# Minibinder substitutions against the Schumannella 10 kDa chaperonin

Target sequence: MRLIRLHDLLERDSVHPGAQGVQEGRLAETGTRTRLVRLEAGGSWSGAVEPGERLSIVVAGDVVAGPEGAEVAAGGAILWDAGEHAELRSVDGATIVVIASTDGEPLPIAAR

Starting binder: DEIEELLDEILKMLFKIFVGDEEDETEEKKKFVKKFEKEIKKSGDTKKLKKNLEKLAEGASPPYKLVAKIYKDVAKILANQ

The two are predicted to dock like this:
Amino acid sequence: MRLIRLHDLLERDSVHPGAQGVQEGRLAETGTRTRLVRLEAGGSWSGAVEPGERLSIVVAGDVVAGPEGAEVAAGGAILWDAGEHAELRSVDGATIVVIASTDGEPLPIAAR
Amino acid sequence: DEIEELLDEILKMLFKIFVGDEEDETEEKKKFVKKFEKEIKKSGDTKKLKKNLEKLAEGASPPYKLVAKIYKDVAKILANQ
Repeated sequence: MRLIRLHDLLERDSVHPGAQGVQEGRLAETGTRTRLVRLEAGGSWSGAVEPGERLSIVVAGDVVAGPEGAEVAAGGAILWDAGEHAELRSVDGATIVVIASTDGEPLPIAAR
Repeated sequence: DEIEELLDEILKMLFKIFVGDEEDETEEKKKFVKKFEKEIKKSGDTKKLKKNLEKLAEGASPPYKLVAKIYKDVAKILANQ
């Protein structure tokens, strides 16, 4: 499980190096599937184990991700590794966009 | 209005995630973003928006193509709710 924080740039050093001109291998066209997940207050979601990566983008509300209970607010995202068991909970409710790789290729995320 | 605000936030996040920081913008990124926003503003219904974004994405490099595809899918899901 990797956390992507668009507002917290603690990982900025890992995001800045090679941002331009290195995208060819990461820009290969991939098959993707998009889902919209809405969690009610006290709701939870557990995804089936998938062979590809999944990206959960928190668009509204807050979630608690994974067994360690990482808090992710709107503006953040969670990258689930291939084979990882995805788990999300929300105390007050949340709206999440989930993007799954369907062709086994890594998602072409520039903010890695 | 609420759906529109949500879609605006989603689009910003998609560009940041798949294309990267605006401070490293190229001419391609600036042109694509301008055209993309113009098509969103002009489209009156979801079918027309979908068709126009598919056309725009066909001419774009892979990260912009992916952003357009995901945005189109999310807009369709939200329109059906």

Every structure and every verdict on binding here came from computation, not experiment.

## Helices 3 and 4

The first mutant changed the binder's glutamate 25 to proline and isoleucine 77 to methionine, and it ranked better, becoming the baseline. In helix 4, Ile77 had rested against target Leu36, while Met77 reached both Leu36 and Arg35. Loop position 25 had no lasting target contact in either form. Methionine's longer reach or a stiffer loop could explain the gain.

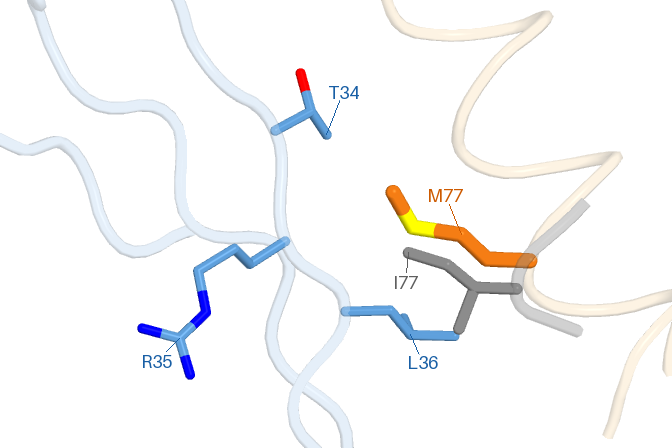
Isoleucine 77 to methionine, with the old side chain gray, the new one orange, and target Thr34, Arg35 and Leu36 blue. In every panel, a dashed line is a polar contact in that particular model; the text follows the consensus of the predictions, so the two can differ.

Changing lysine 50 to aspartate was predicted to be beneficial and was carried forward. Neither residue at this helix 3 position engaged the target steadily, so the contacts did not explain the result.

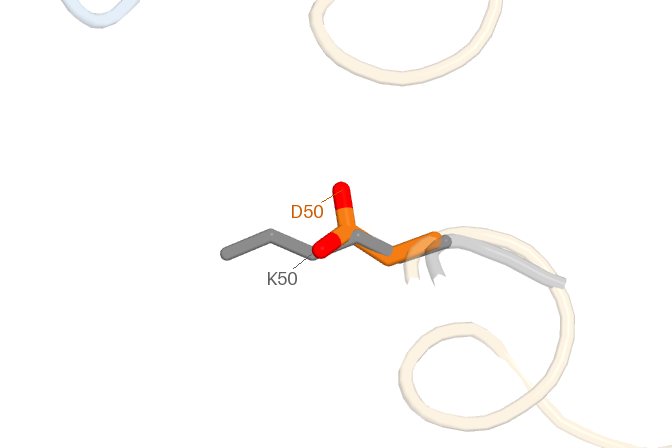
Lysine 50 to aspartate, with the old binder laid onto the new pose and no target residue close enough to draw.

## Helix 1 and its surroundings

Glutamate 9 to serine with phenylalanine 18 to tryptophan ranked worse than the baseline. Ser9 gave up the glutamate's contacts with target Leu9 and Leu10. Trp18 kept the phenylalanine's partners, target Ile99, Pro108 and Ile109, and added Leu55 and Leu107, but the binder shifted. Either the bulkier ring or the shortened residue 9 may have been responsible.

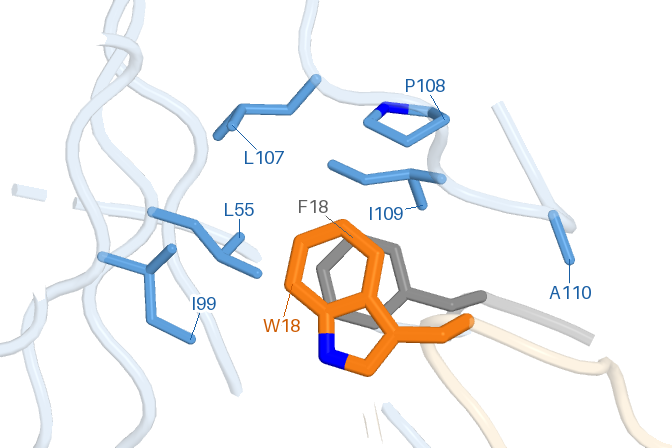
Phenylalanine 18 to tryptophan, among target Leu55, Ile99, Leu107, Pro108 and Ile109.

Methionine 13 to glutamate with lysine 69 to arginine gave a poorer predicted binder. Met13 had lain against target Leu6, Leu9, Ile57, Val59 and Gly75, of which Glu13 kept only Ile57 and Gly75 in an altered pose. Arg69 preserved the salt bridge to target Glu29, so placing a charge on a nonpolar patch seemed the likelier cause.

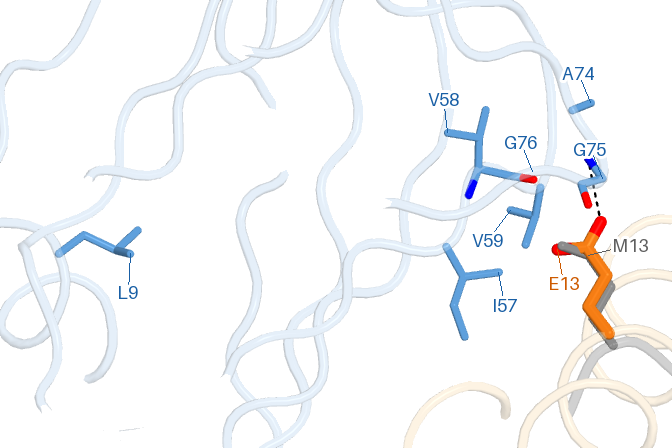
Methionine 13 to glutamate, near target Leu9, Ile57, Val59 and Gly75.

On its own, methionine 13 to asparagine was predicted to be strongly deleterious. Asn13 reached only target Ile57. The binder moved, its Lys16 came away from target Leu6, and its Ile17 lost a backbone hydrogen bond to target Ala111. A short, polar amide probably could not cover this hydrophobic surface.

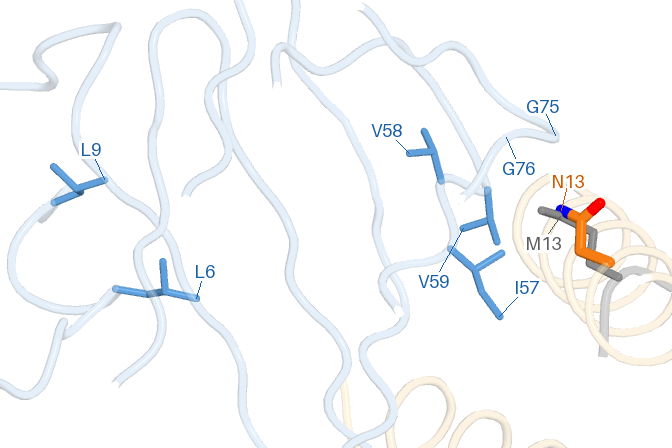
Methionine 13 to asparagine, with target Leu6, Leu9, Ile57, Val59 and Gly75.

Isoleucine 3 to threonine was predicted to be neutral and was not kept. Neither side chain had a steady target partner. The bond between binder Ile17 and target Ala111 disappeared here too, suggesting that it was dispensable.

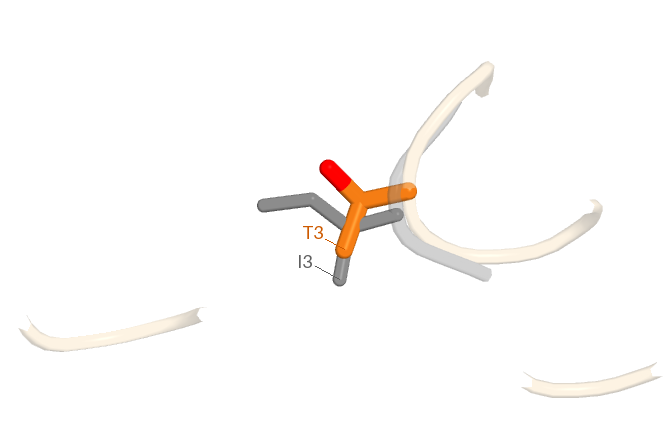
Isoleucine 3 to threonine, with no target residue near enough to show.

Glutamate 5 to lysine with phenylalanine 18 to tyrosine was expected to hurt. The charge reversal traded a salt bridge with target Arg12 for one with Asp13. Tyr18 still met target Ile99 and Pro108 but no longer Ile109. Its hydroxyl may have suited these nonpolar neighbours poorly, though neither substitution was tested alone.

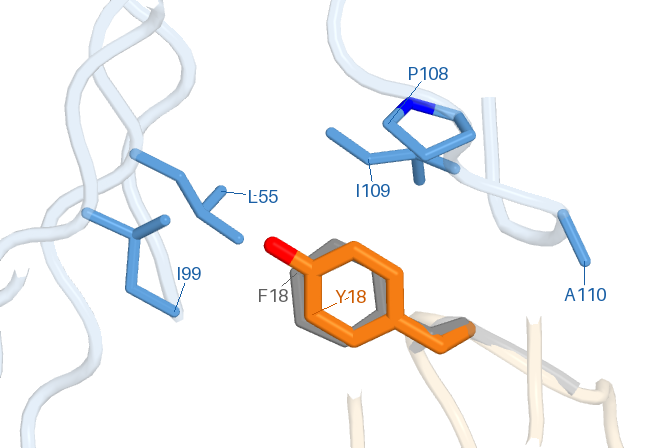
Phenylalanine 18 to tyrosine, beside target Ile99, Pro108 and Ile109.

Methionine 13 to leucine ranked about level with the baseline, which kept methionine. Leu13 held on to target Leu9, Ile57 and Gly75 but not Leu6 or Val59, and binder Lys16 also parted from target Leu6. Set beside asparagine, which is similar in size, leucine suggested that hydrophobic character mattered more here than any exact set of contacts.

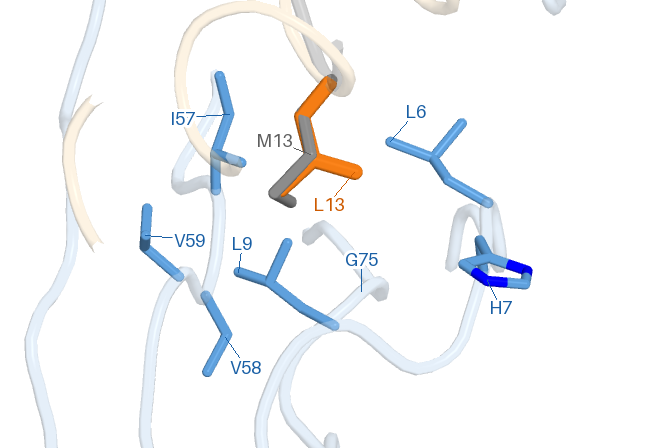
Methionine 13 to leucine, near target Leu6, Leu9, Ile57, Val59 and Gly75.

## Helix 4 and the target strands

Glutamate 2 to tyrosine with aspartate 73 to tyrosine ranked far worse. Position 2 went from grazing target His16 to grazing Ala60. Asp73 had only brushed target Arg26, whereas Tyr73 lay against Gly25 and Thr34 and hydrogen-bonded to the Gly25 backbone. Meanwhile binder Lys16, Ile17 and Phe18 each lost an interaction, so the new contacts may have come at the expense of helix 1.

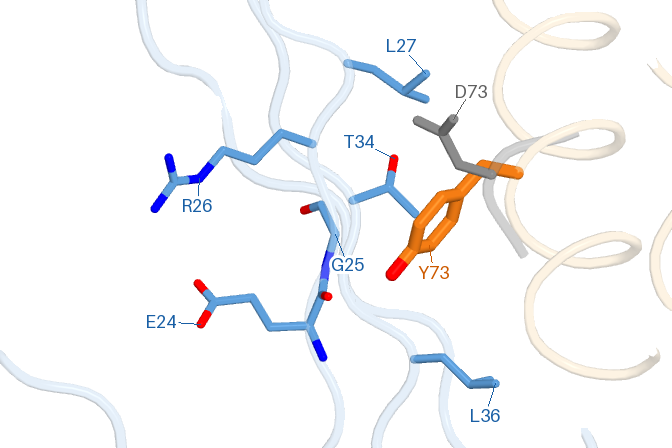
Aspartate 73 to tyrosine, near target Gly25, Arg26 and Thr34.

Leucine 78 to isoleucine made little predicted difference and was not adopted. Ile78 only skimmed target Leu36, against which the leucine had been seated. Binder Glu9 gained a hydrogen bond to target His7, while binder Phe18 lost target Ile109. The site appeared to tolerate a reshaped nonpolar side chain of the same size.

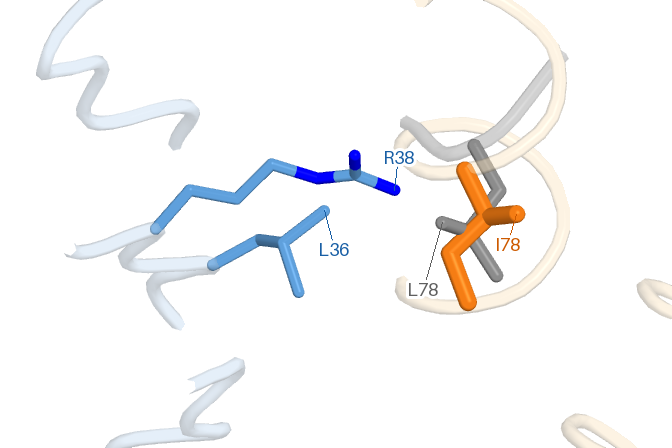
Leucine 78 to isoleucine, beside target Leu36 and Arg38.

Leucine 66 to methionine with leucine 78 to asparagine produced a much poorer predicted binder. Met66 retained target Thr32 and Pro108 but lost Thr30. Asn78 scarcely reached target Leu36, and nearby binder Gln81 lost its hydrogen bond and packing with target Arg38. A polar residue at 78 may have loosened the end of the helix, although Met66 could also have contributed.

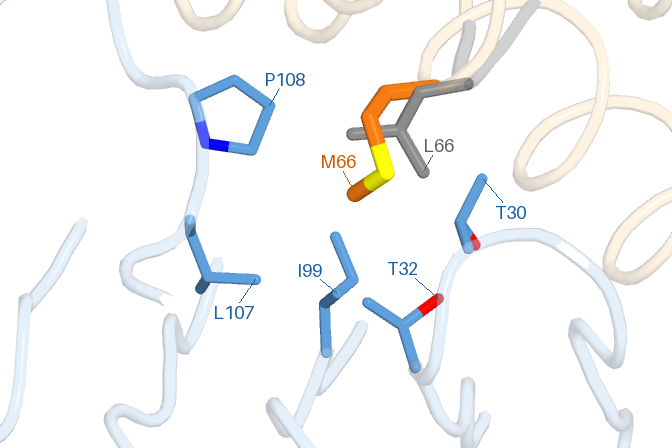
Leucine 66 to methionine, with target Thr30, Thr32 and Pro108.

## The nonpolar faces of helices 1 and 4

Phenylalanine 18 to serine was expected to hurt badly. Ser18 hydrogen-bonded with the backbone of target Pro108 and Ala110, but the ring's packing against Ile99, Pro108 and Ile109 was gone and the pose changed. The new bonds apparently could not make up for the lost hydrophobic surface.

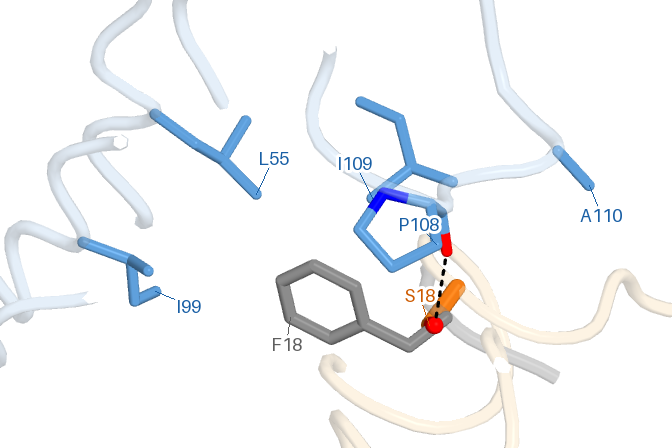
Phenylalanine 18 to serine, near target Ile99, Pro108, Ile109 and Ala110.

Lysine 65 to arginine with leucine 78 to methionine ranked worse. Arg65 lost the lysine's contact with target Thr30, while Met78 stayed against target Leu36. Binder Lys69 also lost its salt bridge to target Glu29, and binder Phe18 its contact with target Ile109. Both swaps were conservative, and their effects could not be separated.

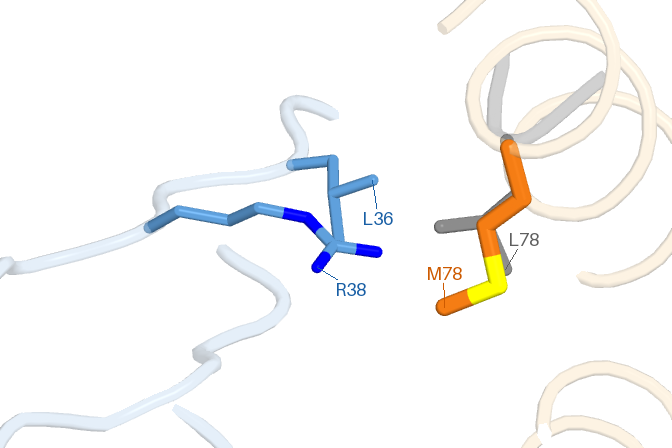
Leucine 78 to methionine beside target Leu36 and Arg38, with the old binder laid onto the new pose.

Isoleucine 17 to glutamine with leucine 66 to asparagine was predicted to be highly deleterious. Gln17 kept target Leu55 and Ile57 and the backbone bond to Ala110, but lost Leu6, Ile109 and the bond to Ala111. Asn66 left target Thr32 and made only glancing contact with Thr30 and Pro108. The binder shifted, plausibly because amides had replaced nonpolar side chains on both helices.

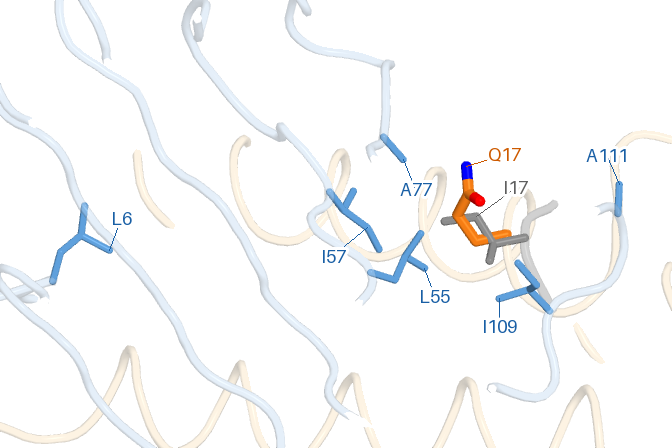
Isoleucine 17 to glutamine, among target Leu6, Leu55, Ile57, Ile109 and Ala111.

The methionine 13 to arginine mutant ranked worse. Like glutamate, Arg13 kept only target Ile57 and Gly75, so neither charge seemed to suit the patch. Their longer carbon stems may explain why both fared less badly than asparagine.

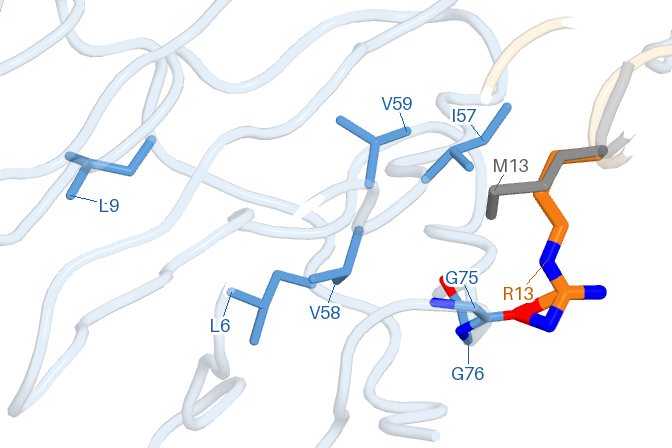
Methionine 13 to arginine, with target Leu6, Leu9, Ile57, Val59 and Gly75.

Isoleucine 10 to valine with threonine 46 to valine gave a better predicted binder and a new baseline. Val10 sat against target Val59 as the isoleucine had, and position 46 in helix 3 had no stable target contact before or after. In the adjusted pose, binder Leu6, Glu9 and Met13 gained target Thr95, Val59 and Val58 respectively, while binder Met13 and Lys16 left target Leu6. The smaller Val10 may have let helix 1 settle differently, but an indirect effect of Val46 remained possible.

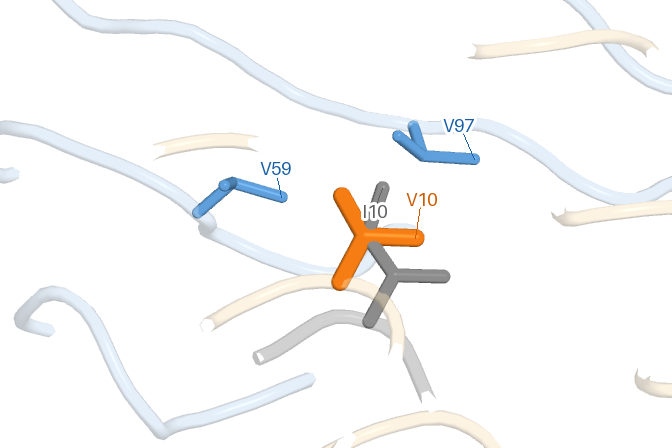
Isoleucine 10 to valine, beside target Val59 and Val97.

## The surface around target Arg26 and Thr30

Against this baseline, glutamate 54 to methionine with leucine 66 to alanine ranked far worse. Met54 forfeited a salt bridge to target Arg26 and merely brushed Glu29. Ala66 lost target Thr30 and hardly reached Pro108. The pose moved, and binder Phe18 came off target Ile99. The missing charge pair, the missing bulk or both could account for the drop.

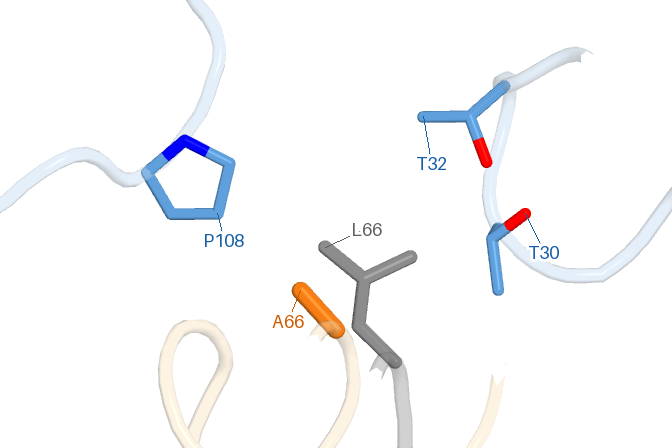
Leucine 66 to alanine, near target Thr30, Thr32 and Pro108.

Lysine 69 to aspartate with methionine 77 to tyrosine was expected to hurt severely. Asp69 removed a positive charge from beside target Arg26, but replaced the lysine's packing against target Thr30 with faint contacts to Ala28 and Thr30. Met77 had spanned target Thr34, Arg35 and Leu36, whereas Tyr77 met only Leu36 in a shifted pose. The short acid and the rigid ring may each have fitted less well than the flexible chains they replaced.

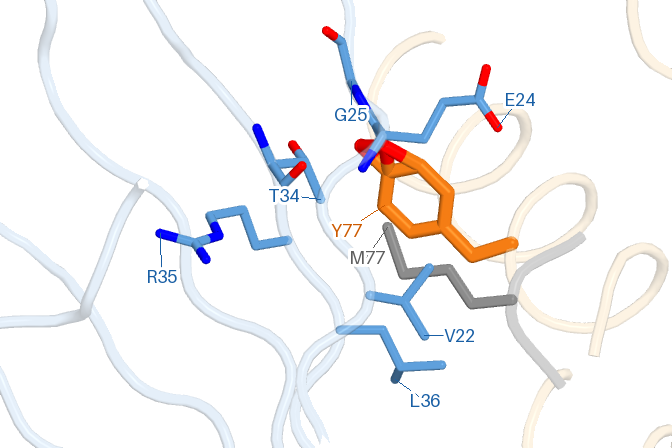
Methionine 77 to tyrosine, with target Thr34, Arg35 and Leu36.

## The whole interface

The best design combined isoleucine 10 to valine, glutamate 25 to proline, threonine 46 to valine, lysine 50 to aspartate and isoleucine 77 to methionine. It ranked far better than the start, and its interface was predicted with confidence.

Final binder: DEIEELLDEVLKMLFKIFVGDEEDPTEEKKKFVKKFEKEIKKSGDVKKLDKNLEKLAEGASPPYKLVAKIYKDVAKMLANQ

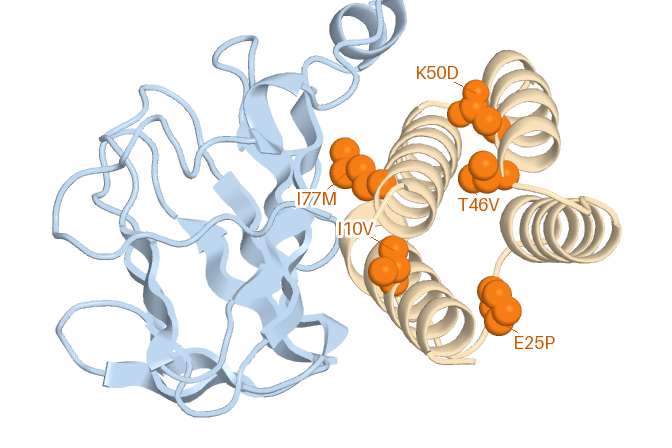
The final complex, with the target pale blue, the binder pale orange and the side chains that differ from the start as orange spheres.

On binder helix 1, the predictions favored a nonpolar face: valine at 10 against target Val59, methionine or leucine at 13 against Ile57 and Gly75, isoleucine at 17 against Leu55, Ile57 and Ile109, and phenylalanine at 18 against Ile99 and Pro108. The evidence was clearest at 13 and 18, where substitutions were tested singly.

On helix 4, they favored leucine at 66 against target Thr30 and Pro108, methionine at 77 along Thr34 to Leu36, and leucine or isoleucine at 78 beside Leu36. Around this core, binder Glu2, Glu54, Lys65 and Lys76 formed modelled salt bridges with target Arg38, Arg26, Glu29 and Glu24 respectively.

The predictions disfavored polar or charged residues at binder position 13 and serine at 18. Paired substitutions argued more tentatively against amides at 17, 66 and 78, alanine at 66, loss of the acid at 54, larger rings at 18, and tyrosine at 73 or 77.